The target was the chaperone modulatory protein CbpM from Cereibacter changlensis.

Target sequence: MMDLYSNDHILTLVPGMTPERLFAFLEARLVIPTVEPTASASIQLFTPLDVARLRFLCELVDDLDLDERTLGVVMALLDKLHAARHDLRCLACAIEAEPPDVRTRIGLALTRLKS

Starting binder sequence: GIKKLFEILIKLYEKFNPDDDMDRDDYTALFLVAYFIIPEPPEDDEIDEEKIEKLLEKFIKKFIKYYEEYEKNQ

This is the structural model for those sequences.
């Protein structure tokens, strides 16, 4: 079951976070929370990965003095890296689940594509 | 130069995350990030390699910590 955290939780869980900084990160789309509607408003909720991302962002600002533009580029590049590595791991797992003859044929095909 | 920056990044990553098998071609994103993190030197200053390595060490440690959380939440 996935835990979800409110804005007030973020202010407690993330060292160096302030309401102003959180608002700036949200406006810059450096973090994209889950938005749940209520009768009269929308509530922003954060996953555990969002919390880790917010901690990382605060550390980059506080320890490396990165400005907002640089943060945007850095996070976009890191998101691409993480997604690519995840996809390769999923593919590797799928190949390992195949019989040896299938794995051999895949290996031969990959050798031809690399040549 | 650029080649030296790439070598520093690989050295630091392997030092702090030796069991991760990120290959040399996968370091491209980390190299580009490092390029954007390193501040431009003032005109009257030369590039200080020790200062750059310290900055990259700080980044690599934070990146590895964040990457571990990313992997847990897949």
């Amino acid at each position: 079951m996935m835990d979800l955290y409110s804005n007030d939780h973020i202010l407690t869980l993330v060292p160096g976070m302030t309401p102003e900084r959180l608002f700036a990160f949200l406006e810059a789309r450096l973090v994209i929370p889950t938005v749940e509607p209520t009768a009269s408003a929308s509530i922003q909720l954060f996953t555990p990965l969002d919390v880790a991302r917010l901690r990382f962002l605060c550390e980059l600002v506080d320890d490396l003095d990165l400005d907002e533009r640089t943060l945007g580029v850095v996070m976009a590049l890191l998101d691409k890296l993480h997604a690519a590595r995840h996809d390769l791991r999923c593919l590797a797992c799928a190949i390992e689940a195949e019989p040896p003859d299938v794995r051999t044929r895949i290996g031969l095909a990959l050798t031809r594509l690399k040549s | 130069g650029i080649k030296k920056l790439f070598e520093i990044l690989i050295k630091l990553y392997e030092k702090f995350n030796p069991d991760d098998d990120m290959d040399r071609d996968d370091y491209t994103a980390l190299f580009l990030v490092a390029y954007f993190i390193i501040p431009e030197p003032p005109e009257d200053d030369e590039i200080d390699e020790e200062k750059i390595e310290k900055l990259l060490e700080k980044f690599i440690k934070k990146f590895i910590k964040y990457y571990e959380e990313y992997e847990k939440n897949q």

All structures and mutation effects were computed, with effects judged from interface scores, and none was measured experimentally.

The first mutant carried P41K, at a binder loop position where proline made no stable contact with the target. The predicted effect was positive, and the mutant became the parent. K41 made no stable contact either, so the interface contacts did not explain the gain.

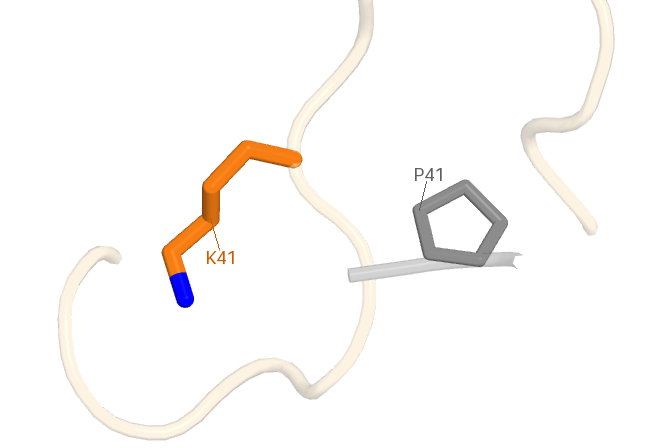
P41K, with the old binder overlaid on the new pose, the old side chain gray and the new one orange; target residues, blue in close-ups, are too distant to appear here. These views use one predicted model apiece and draw its polar contacts as dashes; the description keeps to bonds found in a majority of the models.

L30I/Y70W changed a helix 2 leucine that only grazed target L78 and a helix 3 tyrosine that lay against target L49 and H82. This mutant was far inferior by the score and was discarded. I30 packed against target L81, while W70 kept the tyrosine's partners and added H86. The contacts alone did not explain the loss, although the larger ring or the β-branched isoleucine may have fitted poorly.

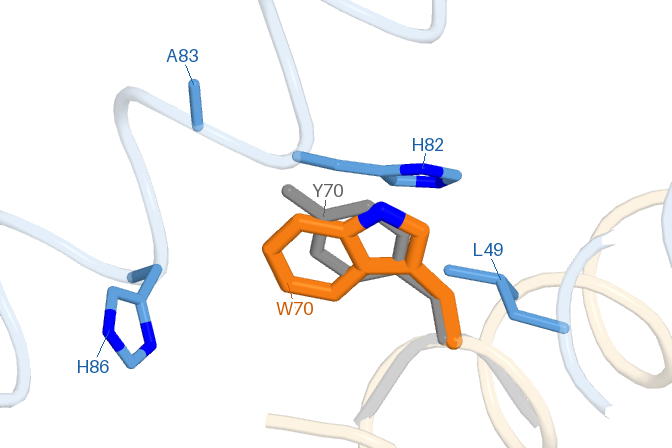
Y70W with target L49, H82, A83 and H86.

In helix 3, L55M/K65A replaced a leucine resting on target L64 and a lysine that formed a salt bridge with target E59. The calculation disfavored the pair, and the parent was retained. M55 made only marginal contact with L64, and A65 had no steady partner. Looser hydrophobic packing, the missing charge pair or both could have been responsible.

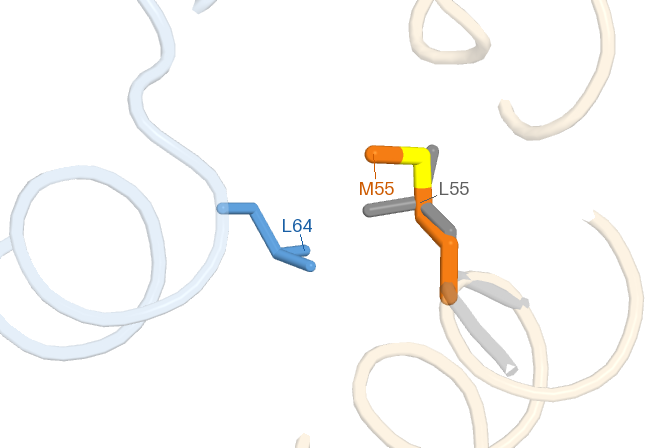
L55M with target L64.

F63R/Y70H altered two aromatic residues of helix 3: F63, which contacted target L78, L81 and H82, and Y70, which contacted L49 and H82. The predicted effect was strongly negative, and neither mutation was kept. The mutant could not be placed reliably on the target, leaving its contacts unknown. Burying a charged arginine among leucines was a plausible cause, but a contribution from H70 could not be excluded.

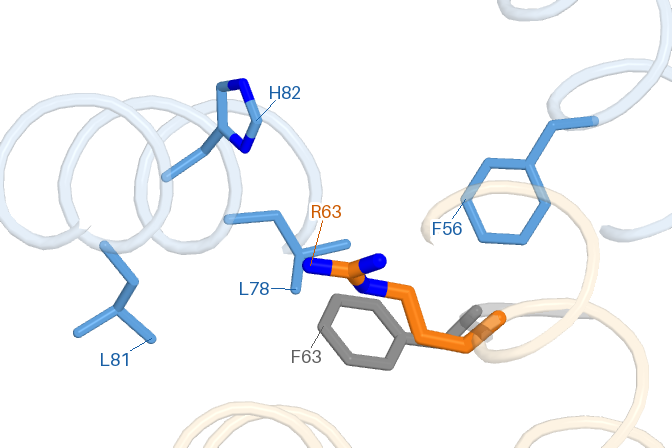
F63R with target F56, L78, L81 and H82.

T28K/A29I changed neighboring residues in helix 2, where T28 had no persistent target contact and A29 touched target L81. The mutant was superior by the score and became the parent, with P41K retained. K28 still had no steady partner, whereas I29 reached both L77 and L81. Fuller coverage of these target leucines by a larger nonpolar side chain was the likely benefit, though the mutations were not tested separately.

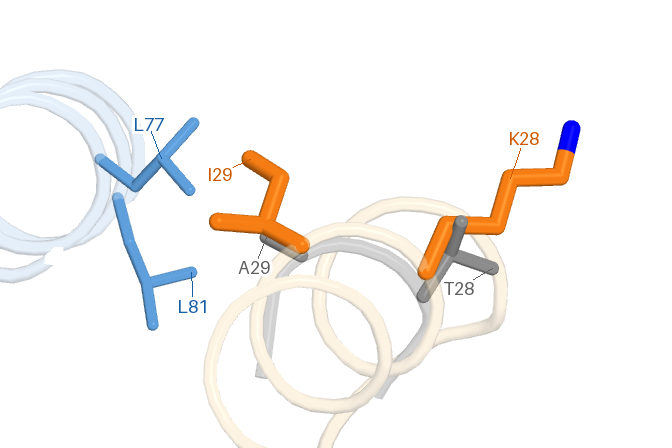
A29I and T28K with target L77 and L81.

The single mutation K62N replaced a helix 3 lysine that lay along target F56, E59 and D63 and formed a salt bridge with D63. It was expected to hurt and was not adopted. N62 still touched F56 and E59 but made a hydrogen bond to D63 in place of the salt bridge, and binder K58 shifted from target L64 to D63. A short, neutral amide probably complemented this acidic patch less well than a long, positively charged side chain.

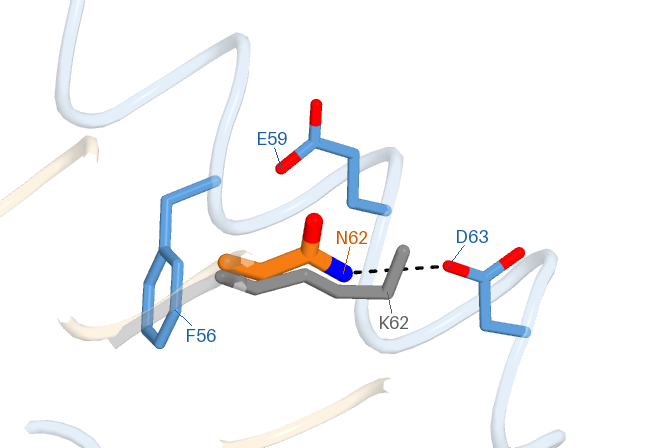
K62N with target F56, E59 and D63.

Farther along helix 3, E69V replaced a glutamate that contacted target A52. The predicted effect was essentially neutral, so the parent stayed unchanged. V69 touched target L49 as well as A52, but binder L32 lost target L77, and binder Y66 lost target M75. The added nonpolar contact may have been offset by these losses.

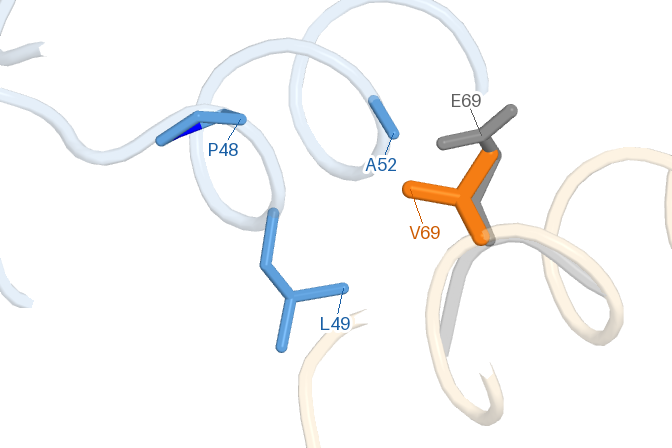
E69V with target P48, L49 and A52.

D20E/D26A changed two binder aspartates that each formed a salt bridge with target R85. D20 lay in a loop, and D26, in helix 2, also packed against L81 and R85. The mutant was inferior by the score and was set aside. E20 preserved its salt bridge, but A26 only brushed L81, and binder L32 lost contact with target L77. Removal of the charge and packing at position 26 seemed the likelier cause, although it was not isolated.

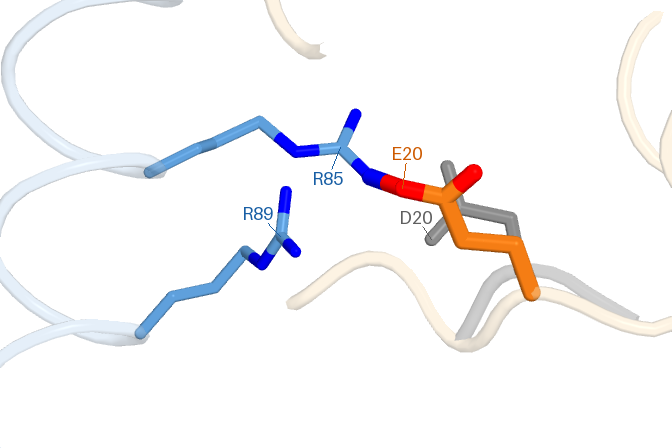
D20E with target R85 and R89.

Y13D/E69F combined a change in helix 1, where Y13 lightly touched target R85, with another replacement of the glutamate next to target A52. It was strongly disfavored by the calculation, and the parent was kept. D13 had no stable target contact, while F69 spread over target P48, L49 and A52. Nearby, binder Y66 lost target M75 and H82, and binder N73 lost L49. The phenyl ring may have displaced this end of helix 3, or removing Y13 may have disturbed the binder's own packing.

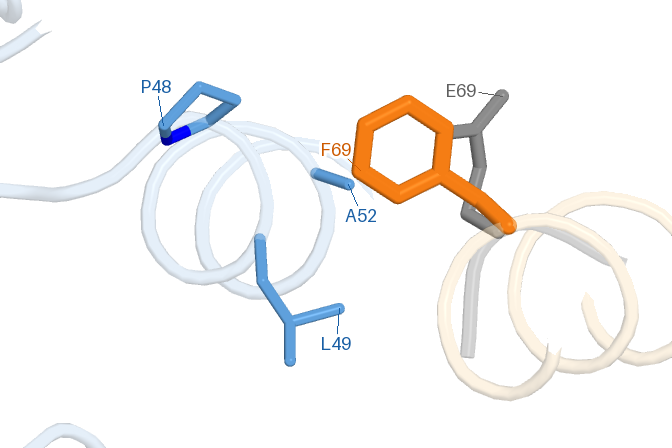
E69F with target P48, L49 and A52.

L32V/Y70R shortened a helix 2 leucine that contacted target L77 and replaced the tyrosine lying on target L49 and H82. The predicted effect was negative, and both mutations were dropped. V32 still reached L77. R70 retained the tyrosine's partners and added a salt bridge to target D79 and a hydrogen bond to H82, but it also lay near target R53. Repulsion between the arginines, loss of the aromatic ring or the smaller valine may have outweighed the new polar interactions.

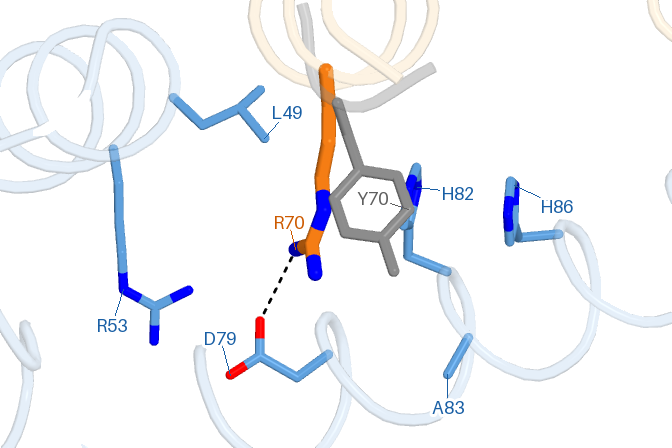
Y70R with target L49, R53, D79, H82, A83 and H86.

K62V/Y70E removed the lysine that engaged target F56, E59 and D63, together with the ring that covered target L49 and H82. The combination was expected to hurt severely and was not carried forward. No dependable binding orientation emerged, so new contacts could not be assigned. Valine could not have paired with D63, and glutamate may have been poorly tolerated near target L49 and D79, but either explanation remained tentative.

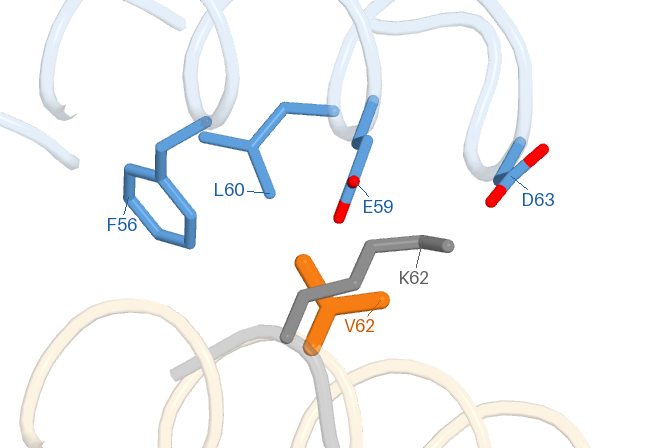
K62V with target F56, E59, L60 and D63.

I29V/Y67V reduced the size of two side chains. I29 contacted target L77 and L81, and Y67, in helix 3, packed against target H82 and R85 and hydrogen-bonded to R85 and R89. By the score, the mutant was inferior to the parent, which was retained. V29 still touched both leucines, but V67 kept only H82, and binder F63 lost target L81. This pattern pointed to the missing tyrosine ring and hydroxyl, without ruling out a cost at position 29.

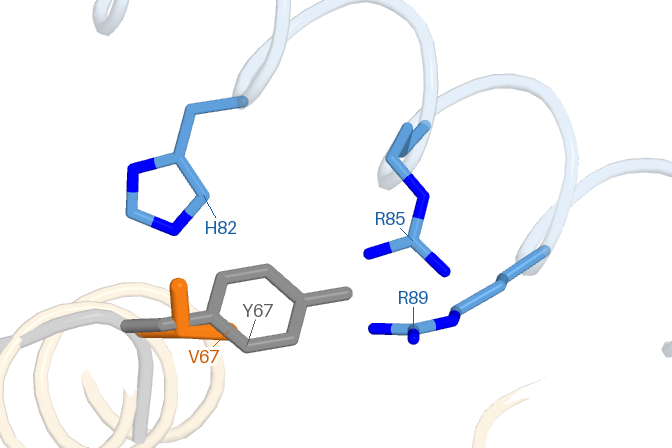
Y67V with target H82, R85 and R89.

F36W/F63Y exchanged two phenylalanines for other aromatic residues. F36 in helix 2 touched target V73, and F63 in helix 3 touched target L78, L81 and H82. The calculation favored this mutant, and it became the parent. W36 reached target R69 as well as V73, while Y63 packed against target F56, L78 and H82 and hydrogen-bonded to H82. Binder F59 also gained F56, although binder L32 lost target L77. The broader ring at 36 and the hydroxyl at 63 may each have added interactions while preserving aromatic packing, but their shares were unresolved.

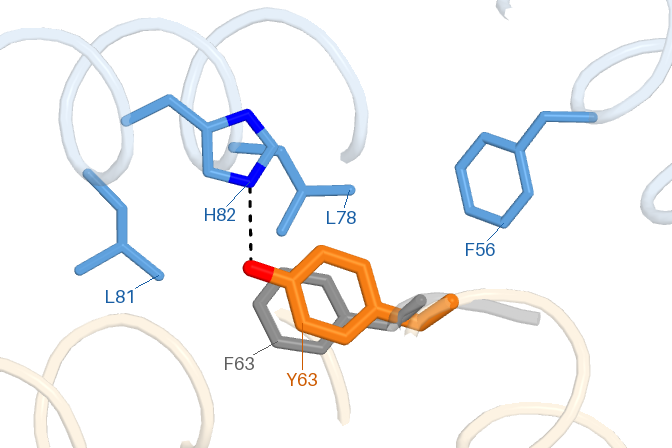
F63Y with target F56, L78, L81 and H82.

L55Q/Y70H placed more polar residues where leucine had contacted target L64 and tyrosine had contacted target L49 and H82. The predicted effect was negative, leaving the parent in place. Q55 scarcely reached L64, whereas H70 kept both partners. Binder F59 lost target F56, and binder Y66 lost its hydrogen bond to target R53. Glutamine was probably a poor match for L64, and the smaller ring at 70 may also have changed how helix 3 sat.

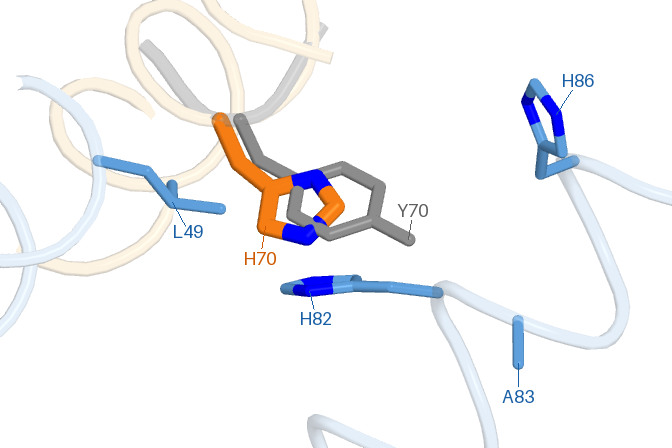
Y70H with target L49, H82, A83 and H86.

F59P replaced a phenylalanine within helix 3 that lay against target F56, L60 and L64. The mutant proved far inferior by the score and was rejected. P59 retained only L64. Binder K58 traded target L64 for a salt bridge with D63, binder K62 lost its packing against D63, and binder K65 lost its salt bridge with target E59. New contacts from binder L30 to target L81 and from binder I37 to target L64 did not compensate. Besides removing a large hydrophobic ring, proline, which lacks a backbone amide hydrogen, probably distorted the helix.

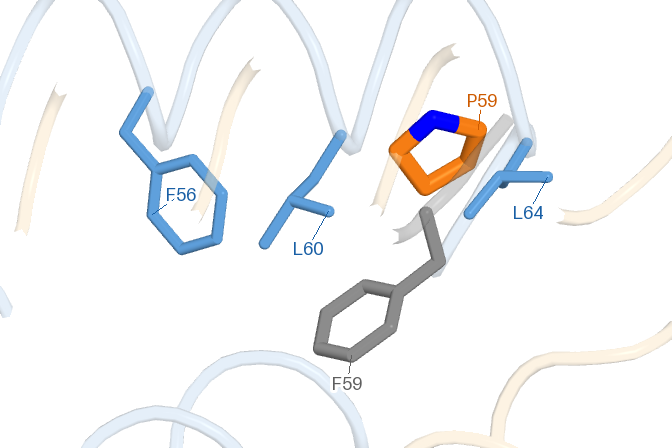
F59P with target F56, L60 and L64.

L55R/K62N changed the leucine on target L64 and the lysine that contacted target F56 and E59 and paired with D63. The mutant was disfavored by the calculation and was not kept. R55 still packed against L64 and hydrogen-bonded to its backbone, while N62 again touched F56 and E59 and made a hydrogen bond to D63. Because K62N alone had been disfavored in an earlier parent, the lost salt bridge was a likely contributor, and the effect of L55R remained uncertain.

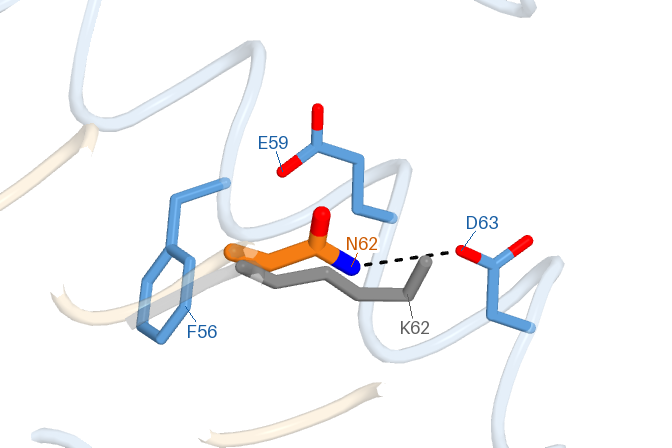
K62N in the L55R/K62N mutant, with target F56, E59 and D63.

The best design overall carried T28K/A29I/F36W/P41K/F63Y. It was far superior to the starting binder by the score, and its interface was predicted with confidence.

Final binder sequence: GIKKLFEILIKLYEKFNPDDDMDRDDYKILFLVAYWIIPEKPEDDEIDEEKIEKLLEKFIKKYIKYYEEYEKNQ

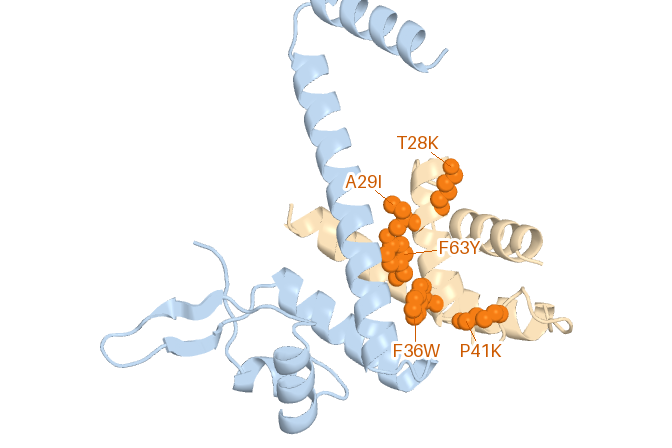
The final complex, with the target pale blue, the binder pale orange and side chains that differ from the start shown as orange spheres.

Taken together, the predictions favored a binder whose helices 2 and 3 covered the target's nonpolar surface with aliphatic and aromatic side chains. In helix 2, I29, V33, W36 and I37 covered target L66, R69, V73, V74, L77, L78 and L81. In helix 3, L55, F59, Y63, Y66 and Y70 spanned the surface from target L64 and F56 to H82 and L49. Larger side chains were favored at 29 and 36, as was a hydrogen-bonding aromatic at 63, although each arrived in a double mutant. Around this core, the preferred designs matched charges, with binder K62 and K65 facing target D63 and E59, and binder D20, D26 and E71 facing target R85 and R89. Binder Y67 also hydrogen-bonded to R85, and lysine was favored over proline at 41 without any steady target contact.

The clearest changes to avoid, according to the calculations, were proline at 59 and asparagine at 62, each disfavored on its own. Every mutant that replaced L55 or Y70 was also disfavored, as were those that removed Y13, D26, K65 or Y67 or put arginine at 63, though always alongside a second mutation. Extra contacts at 69 or 70 did not suffice to improve a design, and the predictions favored added packing that left the existing aromatic core and salt bridges largely intact.